# Designing an antibody against sporulation protein YabP

The target is YabP, a sporulation protein from Bacillota, and the sequence used may be just one domain of it. The site lies mostly on beta strands and offers acidic side chains, a hydrophobic patch and exposed backbone.

Target sequence: MEDKDFDGAEGHVVTITNREQVSIGGVIHVDSFDDQEIIVDTDLGTLNLKGEDLHIKQLSLDEGYLEVEGVVNSVAYSIRPKGRGERAKSLLERILR

Starting antibody Fv, VH and VL: VH: QVQLVQSGAEVKKPGASVKVSCKGSGYTFTGHNLHWVRQAPGQRLEWIGEINPKIGRAKYNQKFKGRVTLTVDISASTAYMELSSLRSEDTAVYYCARLNLELLEALDIWGQGTLVTVSS VL: DVVMTQSPLSLPVTPGEPASISCRSSQSLQYRNGNNYLNWYLQKPGQSPQLLIYGASNRASGVPDRFSGSGSGTDFTLKISRVEAEDVGVYYCMQSLQRPRTFGQGTKVEIK

The predicted pose of the binder on its target:
Amino acid sequence: MEDKDFDGAEGHVVTITNREQVSIGGVIHVDSFDDQEIIVDTDLGTLNLKGEDLHIKQLSLDEGYLEVEGVVNSVAYSIRPKGRGERAKSLLERILR
Amino acid sequence: QVQLVQSGAEVKKPGASVKVSCKGSGYTFTGHNLHWVRQAPGQRLEWIGEINPKIGRAKYNQKFKGRVTLTVDISASTAYMELSSLRSEDTAVYYCARLNLELLEALDIWGQGTLVTVSS
Amino acid sequence: DVVMTQSPLSLPVTPGEPASISCRSSQSLQYRNGNNYLNWYLQKPGQSPQLLIYGASNRASGVPDRFSGSGSGTDFTLKISRVEAEDVGVYYCMQSLQRPRTFGQGTKVEIK
């Protein structure tokens, strides 16, 4: 359960520092992990983090928070497969422009 | 209850292959990478490789490259390790273990082990 | 490969006495985030390994507080403040910073 609703901006936030650290809020769970790619289910869709030598600095599913360190190559949202009605077509279309 | 349950002991001849299964239960199978580790009699634990069950990507200890294949069957919540061209030094107990990202990538749950004996 | 070296390899103890196990790595296990990717396992007789300590110093769920881990970089220690009969077995350190993952030789703790 996340409780990161900020004053009109709380929830899912991503911070990238020096291309070597990514902090992610609004994390529901981590779908996939290895040293080259992390796939994160978030309040606003599925986030793909690609890089090199990736390691978990911190993950708290109770707080909905993930921090990853390594070499950050890309951070992108992707189309989620159809599931329990959580597919967000409009969000995906905004991401894929 | 989170569990990893492995297939039973196997006896093989040199040159054969073995396929060990590891069934996960009590957790979301695709949410945790599975690692394979072996222990020959009187020896330290030795890492074989790991597989990401969501996408099927495996990574291997170079020592076993070309002889080991890691796969998953998501619908059965089961991972497999196949080791080919068996030699007598492959006699060991083979374990699967679950990666836990909240525990800084530690292996938190281990299967009961599968004894593989390679003898002439 | 990162070489993990434990000492002692055999540790007979009297129940109630402390025990201390050293683990050294050939390369630093501390990543730039400050975390040490070093784990401790206990393999009781006839059982599979069980996680005791992760991140060098954090106890896994259900592990008694008589177990503590310390150290950073290349030098790590597992301590048992008062050894109990149920603590017998082989203790392994393991590094999870680099591939291949590697283990120490093991330290066999026995009641003398």

Numbering runs sequentially along each chain, without an antibody scheme. Binder residues are marked VH or VL, and unmarked residues belong to the target. All structures and binding outcomes here are computational estimates, and none has been measured.

## Round 1

Problem: The starting design takes arginine in place of VH Thr28, which has no steady contact, and serine in place of VH Asn33, which hydrogen-bonds to the Phe33 backbone. What happens?

Solution: The pair is predicted to be helpful and is kept. VH Arg28 rests against His29, while VH Ser33 gives up the backbone bond. New hydrogen bonds join VH Thr30 to the Asp31 backbone and VH Asn52 to Asp34, so the gains may outweigh the losses.

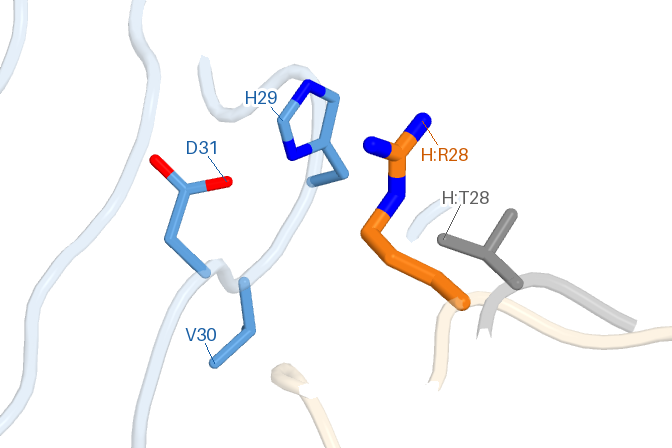
Arginine in place of VH Thr28 near His29 and Asp31, with the old side chain gray, the new one orange and target residues blue. In every panel, a dashed line is a polar contact in that particular model; the text follows the consensus of the predictions, so the two can differ.

## Round 2

Problem: VH Lys54 lies against Ser32, and VL Ser96 grazes His55. How does leucine fare in place of each?

Solution: The variant scores far below the best design so far. No reliable pose emerges, but removing a positive charge near an acidic surface may contribute.

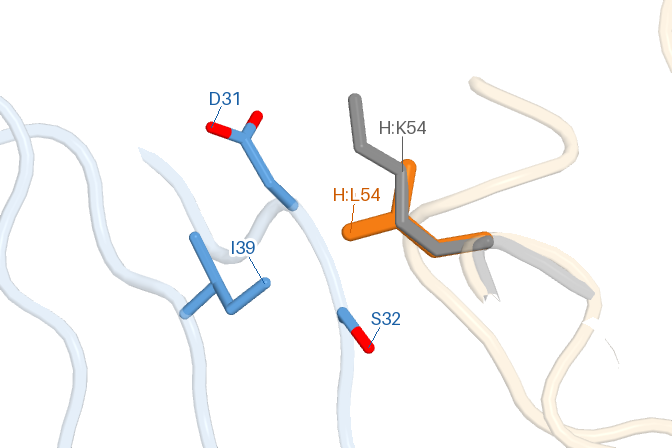
Leucine in place of VH Lys54, overlaid on the earlier pose near Asp31, Ser32 and Ile39.

## Round 3

Problem: What about tyrosine in place of both VH Thr30, which bonds to the Asp31 backbone, and VH Lys54, which touches Ser32?

Solution: Predicted binding is far weaker, and the complex cannot be modelled with confidence. Two bulky rings may crowd this strand.

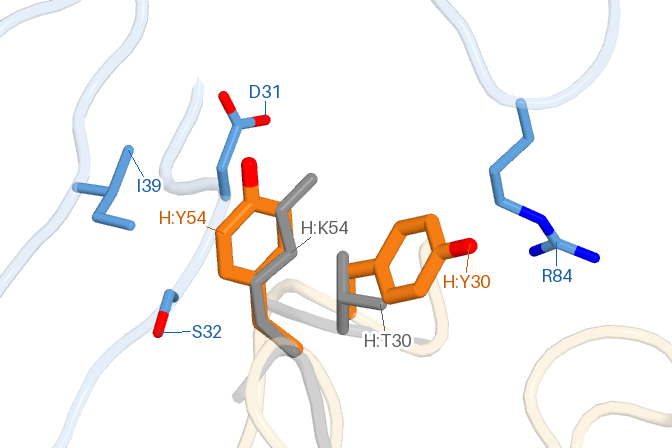
Tyrosines in place of VH Thr30 and VH Lys54, overlaid on the earlier pose near Asp31 and Ser32.

## Round 4

Problem: Serine goes in place of VH Ile55, which skims Ser32, Asp34 and Glu37. Glutamine goes in place of VH Glu105, which touches Phe33 and hydrogen-bonds to His55 and the Ile56 backbone. What follows?

Solution: This is predicted to be very harmful. VH Gln105 keeps only Phe33, VH Ser55 grazes Asp34, and VH Arg57 loses its Glu37 salt bridge. The missing polar contacts probably account for the drop.

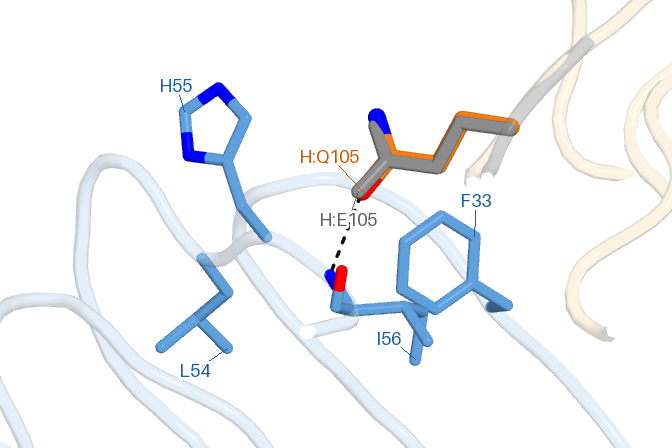
Glutamine in place of VH Glu105, with Phe33, His55 and Ile56.

## Round 5

Problem: Phenylalanine stands in place of VH Leu104, which brushes Ile56 and Lys57; glutamine in place of VL Tyr31, which touches His55 and Glu69; and arginine in place of VL Tyr37, which bonds to the Ile56 backbone. Better or worse?

Solution: It scores below the best design so far. VL Gln31 bonds to Glu69 and VL Arg37 preserves the Ile56 bond, but VH Phe104 hardly reaches the target. VH Thr30 and VL Arg32 lose backbone bonds, suggesting a poorer overall fit.

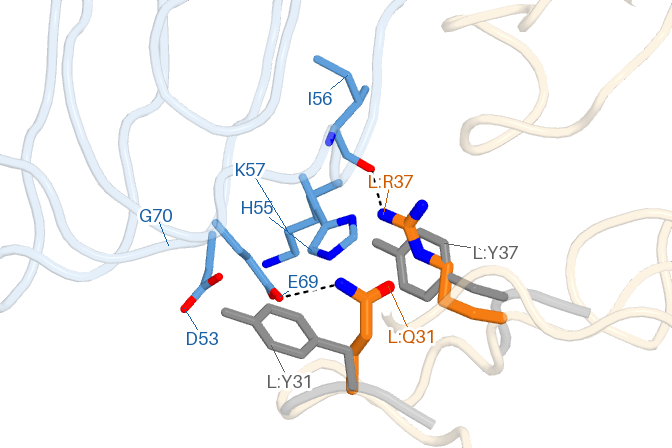
Glutamine in place of VL Tyr31 and arginine in place of VL Tyr37, with His55, Ile56 and Glu69.

## Round 6

Problem: What comes of asparagine in place of VH Arg28, which rests on His29, and glutamate in place of VH Gly31, which skims Val30, Asp31 and Ser32?

Solution: The variant is predicted to bind more weakly. VH Asn28 has no steady partner, and VH Glu31 presses against His29 and Asp31, where like charges may repel.

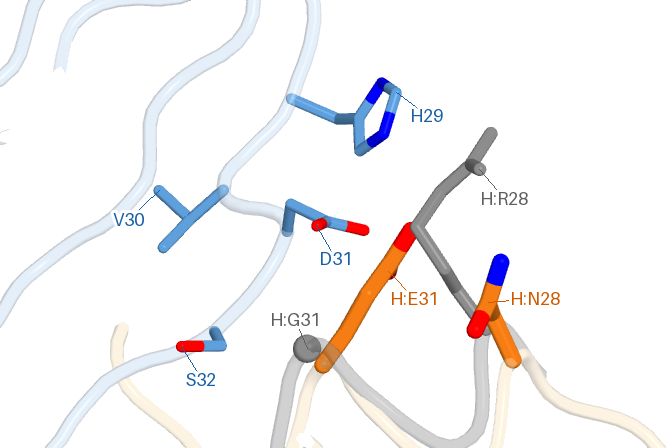
Asparagine in place of VH Arg28 and glutamate in place of VH Gly31, with His29 and Asp31.

## Round 7

Problem: Tryptophan goes in place of VH Leu101, nestled among Val30, Phe33, Ile56 and Leu59. With it come lysine in place of VL Arg32, which bonds to Glu20 and Gly70, and glutamine in place of VL Ser96, which grazes His55. What is the effect?

Solution: The trio is predicted to be very harmful and yields no dependable pose. Tryptophan may be too large for the hydrophobic patch, though its effect is not isolated.

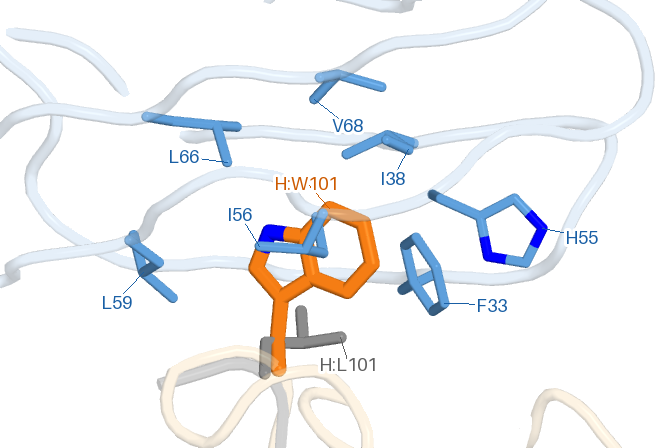
Tryptophan in place of VH Leu101, overlaid on the earlier pose near Phe33, Ile56 and Leu59.

## Round 8

Problem: Serine goes in place of VH Arg28, which touches His29, and aspartate in place of VL Asn33, which touches Lys57 and Glu69. How does the design respond?

Solution: It scores far below the best design so far. Its placement is too uncertain for contacts to explain why.

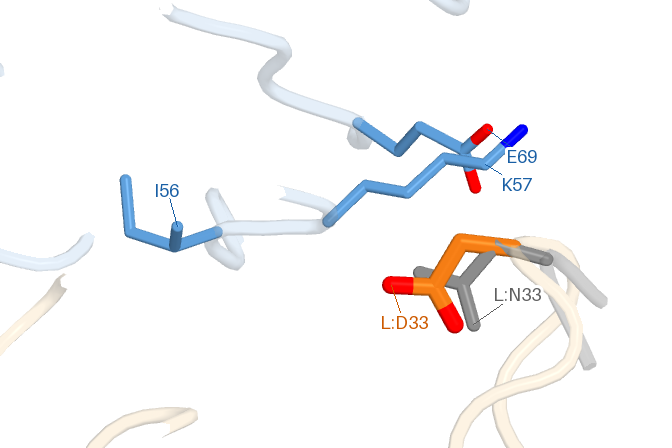
Aspartate in place of VL Asn33, overlaid on the earlier pose near Lys57 and Glu69.

## Round 9

Problem: Alanine goes in place of VH Leu103, which has no steady contact, and glutamate in place of VL Asn33, which touches Lys57 and Glu69. Which way does the prediction move?

Solution: The variant is predicted to bind more tightly, and both mutations carry forward. Neither new residue holds a steady contact, and VL Arg32 loses its bond to Gly70, so the contacts leave this gain unexplained.

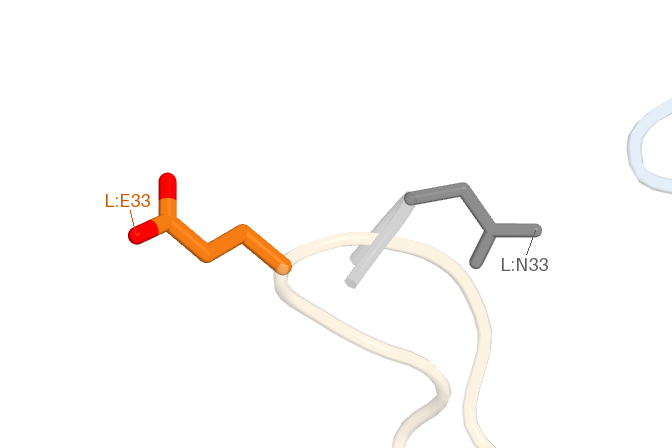
Glutamate in place of VL Asn33, with the old binder overlaid on the new pose.

## Round 10

Problem: Threonine goes in place of VH Arg28, which now touches His29 and salt-bridges Asp31; aspartate in place of VH Asn52, which bonds to Ser32 and Asp34; and tyrosine in place of VH Lys54, beside Ser32. What results?

Solution: The set is predicted to be harmful. VH Tyr54 spreads across Asp31, Ser32, Ile39 and Arg84, but VH Thr28 keeps only His29, and VH Asp52 trades Asp34 for the Phe33 backbone. Extra packing probably cannot offset a more negative binder facing these acids.

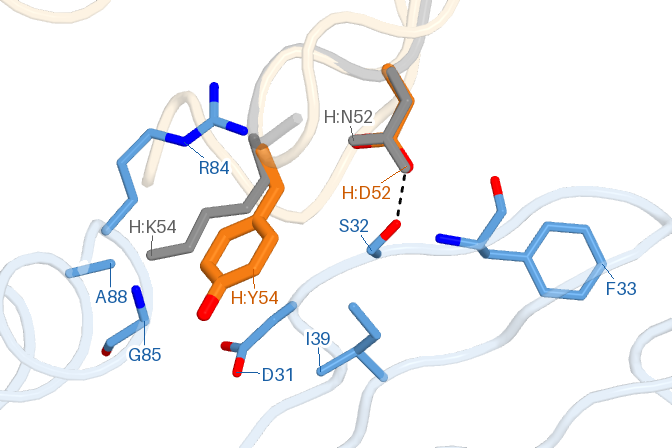
Aspartate in place of VH Asn52 and tyrosine in place of VH Lys54 near Asp31, Ser32 and Phe33, with the old binder overlaid on the new pose.

## Round 11

Problem: Consider glutamine in place of VH Lys54, beside Ser32; leucine in place of VH Lys59, which salt-bridges Asp35; and glutamate in place of VL Asn35, which bonds to the Lys57 backbone. What do you expect?

Solution: Predicted binding is much weaker, with no trustworthy pose. Losing two positive charges and adding a negative one likely suits this acidic site poorly.

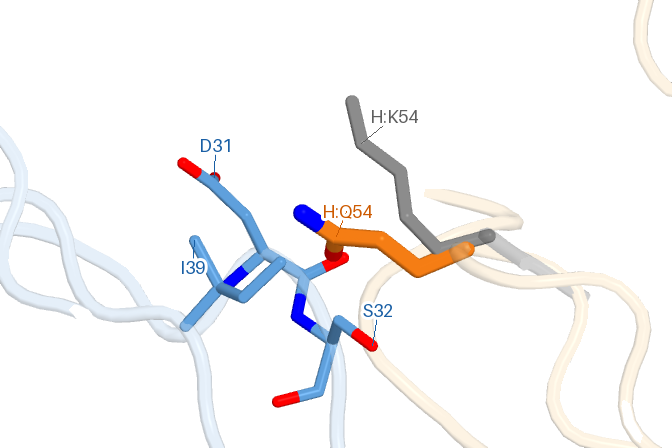
Glutamine in place of VH Lys54, overlaid on the earlier pose near Asp31 and Ser32.

## Round 12

Problem: Isoleucine goes in place of VH Leu101, on the hydrophobic patch; phenylalanine in place of VL Tyr31, which touches His55 and Glu69 and bonds to Gly70; and histidine in place of VL Arg99, which salt-bridges Asp35. How do they fare?

Solution: They score far below the best design so far. The pose shifts, VH Ile101 misses Phe33, and neither new VL residue keeps steady contact. Even similar side chains may fail to supply a particular shape, hydroxyl or charge.

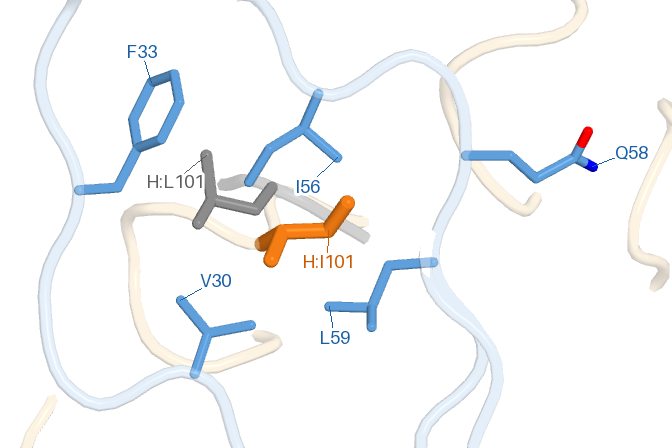
Isoleucine in place of VH Leu101, with Val30, Phe33, Ile56 and Leu59.

## Round 13

Problem: Lysine goes in place of VH Ile55, which skims Ser32, Asp34 and Glu37. Tyrosine goes in place of both VH Glu105, which contacts Phe33, His55 and Ile56, and VL Arg101, which has no steady contact. What happens?

Solution: The variant scores above the best design so far and replaces it. VH Lys55 salt-bridges Glu37, VH Tyr105 lies against His55 and Ile56 while keeping the backbone bond, and VL Tyr101 has no steady partner. VL Arg32 moves its salt bridge from Glu20 to Glu69. Charge pairing and ring packing plausibly help, though no single mutation can take the credit.

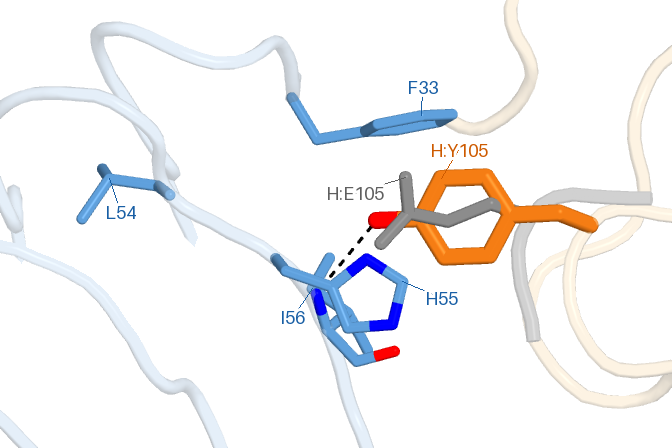
Tyrosine in place of VH Glu105, with Phe33, His55 and Ile56.

## Round 14

Problem: Serine goes in place of VH Arg28, now hydrogen-bonded to His29; asparagine in place of VH Ser33, which touches Phe33; and lysine in place of VL Arg32, paired with Glu69. Better or worse?

Solution: It is predicted to bind more weakly, although VH Asn33 regains its backbone bond. VH Ser28 and VL Lys32 keep their polar links but lose their packing, which may be the cost.

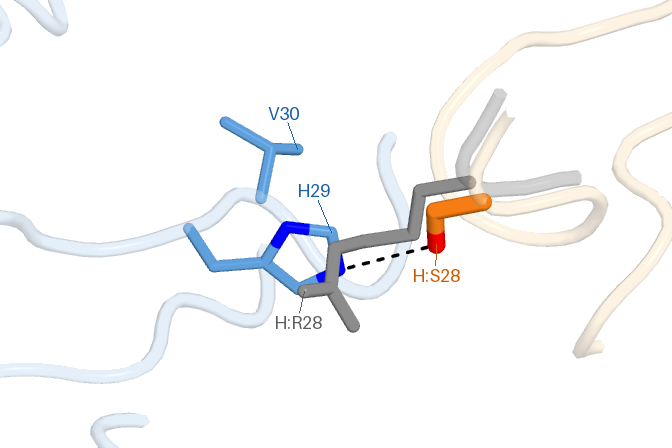
Serine in place of VH Arg28, with His29 and Val30.

## Round 15

Problem: What about alanine in place of VH Tyr105, which contacts His55 and Ile56, and isoleucine in place of VL Tyr37, which now touches and bonds to His55?

Solution: The pair is predicted to be very harmful, leaving the pose unresolved. Removing both rings probably strips away support around His55.

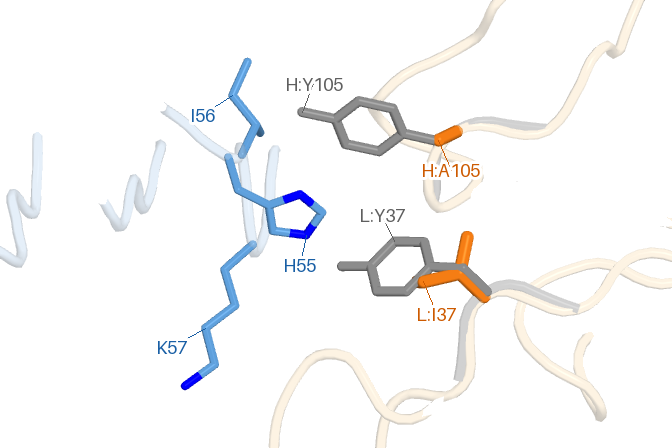
Alanine in place of VH Tyr105 and isoleucine in place of VL Tyr37, overlaid on the earlier pose near His55 and Ile56.

## Round 16

Problem: Phenylalanine goes in place of VH Arg28, on His29; aspartate in place of VH Glu102, which touches Leu59 and bonds to the Leu61 backbone; and threonine in place of VH Tyr105, on His55 and Ile56. What follows?

Solution: The result scores far below the best design so far. VH Phe28 meets His29 and Asp31, but VH Asp102 only grazes Leu59, and VH Thr105 loses His55. Both shorter side chains lose a backbone bond, perhaps for lack of reach.

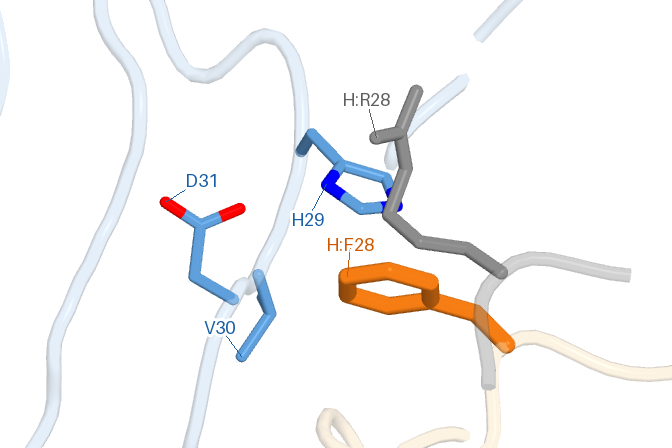
Phenylalanine in place of VH Arg28, with His29 and Asp31.

## Round 17

Problem: Histidine goes in place of VH Thr30, bonded to the Asp31 backbone; methionine in place of VH Leu101, on Phe33, Ile56 and Leu59; and leucine in place of VH Tyr105, on His55 and Ile56. What is the effect?

Solution: Binding is predicted to be far weaker. All three still touch the target, but VH His30 and VH Leu105 make no backbone bonds, and VH Met101 trades Leu59 for Val30. Packing alone seems a poor substitute for those bonds.

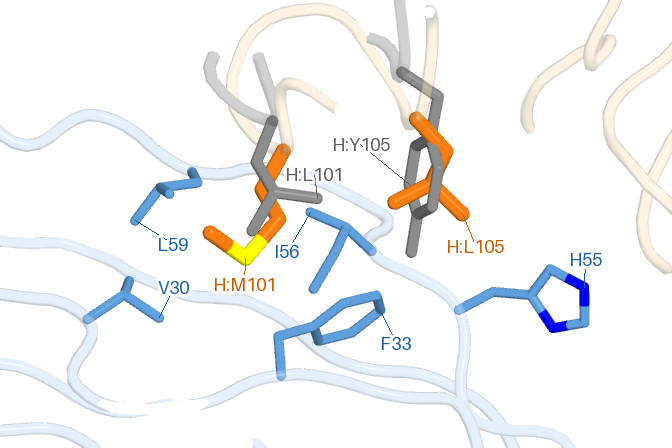
Methionine in place of VH Leu101 and leucine in place of VH Tyr105, with Phe33, His55 and Ile56.

## Round 18

Problem: Serine goes in place of VH Arg28, on His29, and threonine in place of VH Lys55, paired with Glu37. How does the design respond?

Solution: The pair is predicted to be harmful. VH Ser28 bonds to His29 without packing, and neither VH Thr55 nor VH Arg57 salt-bridges Glu37. Lost charge pairing is a likely cause.

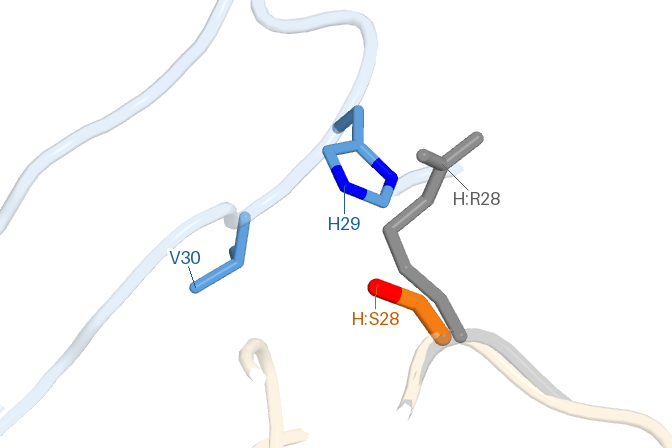
Serine in place of VH Arg28, beside His29 and Val30.

## What this target wants

The overall best design comes from round 13, includes the mutations of rounds 1 and 9, and scores far above the start.

Final sequence: VH: QVQLVQSGAEVKKPGASVKVSCKGSGYRFTGHSLHWVRQAPGQRLEWIGEINPKKGRAKYNQKFKGRVTLTVDISASTAYMELSSLRSEDTAVYYCARLNLEALYALDIWGQGTLVTVSS VL: DVVMTQSPLSLPVTPGEPASISCRSSQSLQYREGNNYLNWYLQKPGQSPQLLIYGASNRASGVPDRFSGSGSGTDFTLKISRVEAEDVGVYYCMQSLQRPYTFGQGTKVEIK

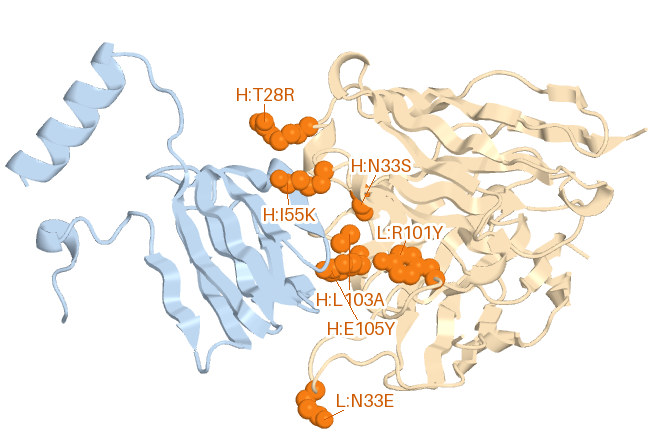
The final complex, with the target pale blue, the binder pale orange and side chains that differ from the start as orange spheres.

Because mutations always come in groups, preferences at single positions are inferences. The predictions favor positive charge facing Asp34, Asp35 and Glu37, supplied by VH Lys55, VH Arg57 and VH Lys59, along with VH Lys54 at Ser32 and VH Arg28 at His29. On the hydrophobic patch they favor medium-sized aliphatic side chains: VH Leu99 on Phe33, and VH Leu101 on Phe33, Ile56 and Leu59. Around His55 they favor the rings of VH Tyr105, VL Tyr31 and VL Tyr37, with VL Arg32 pairing with nearby Glu69.

They also favor hydrogen bonds to the target's backbone, made by VH Thr30, VH Asn52, VH Glu102, VH Tyr105 and VL Asn35. They weigh against trading those bonds for packing alone, reshaping VH Leu101, or stripping positive charge from the loops that face the acids.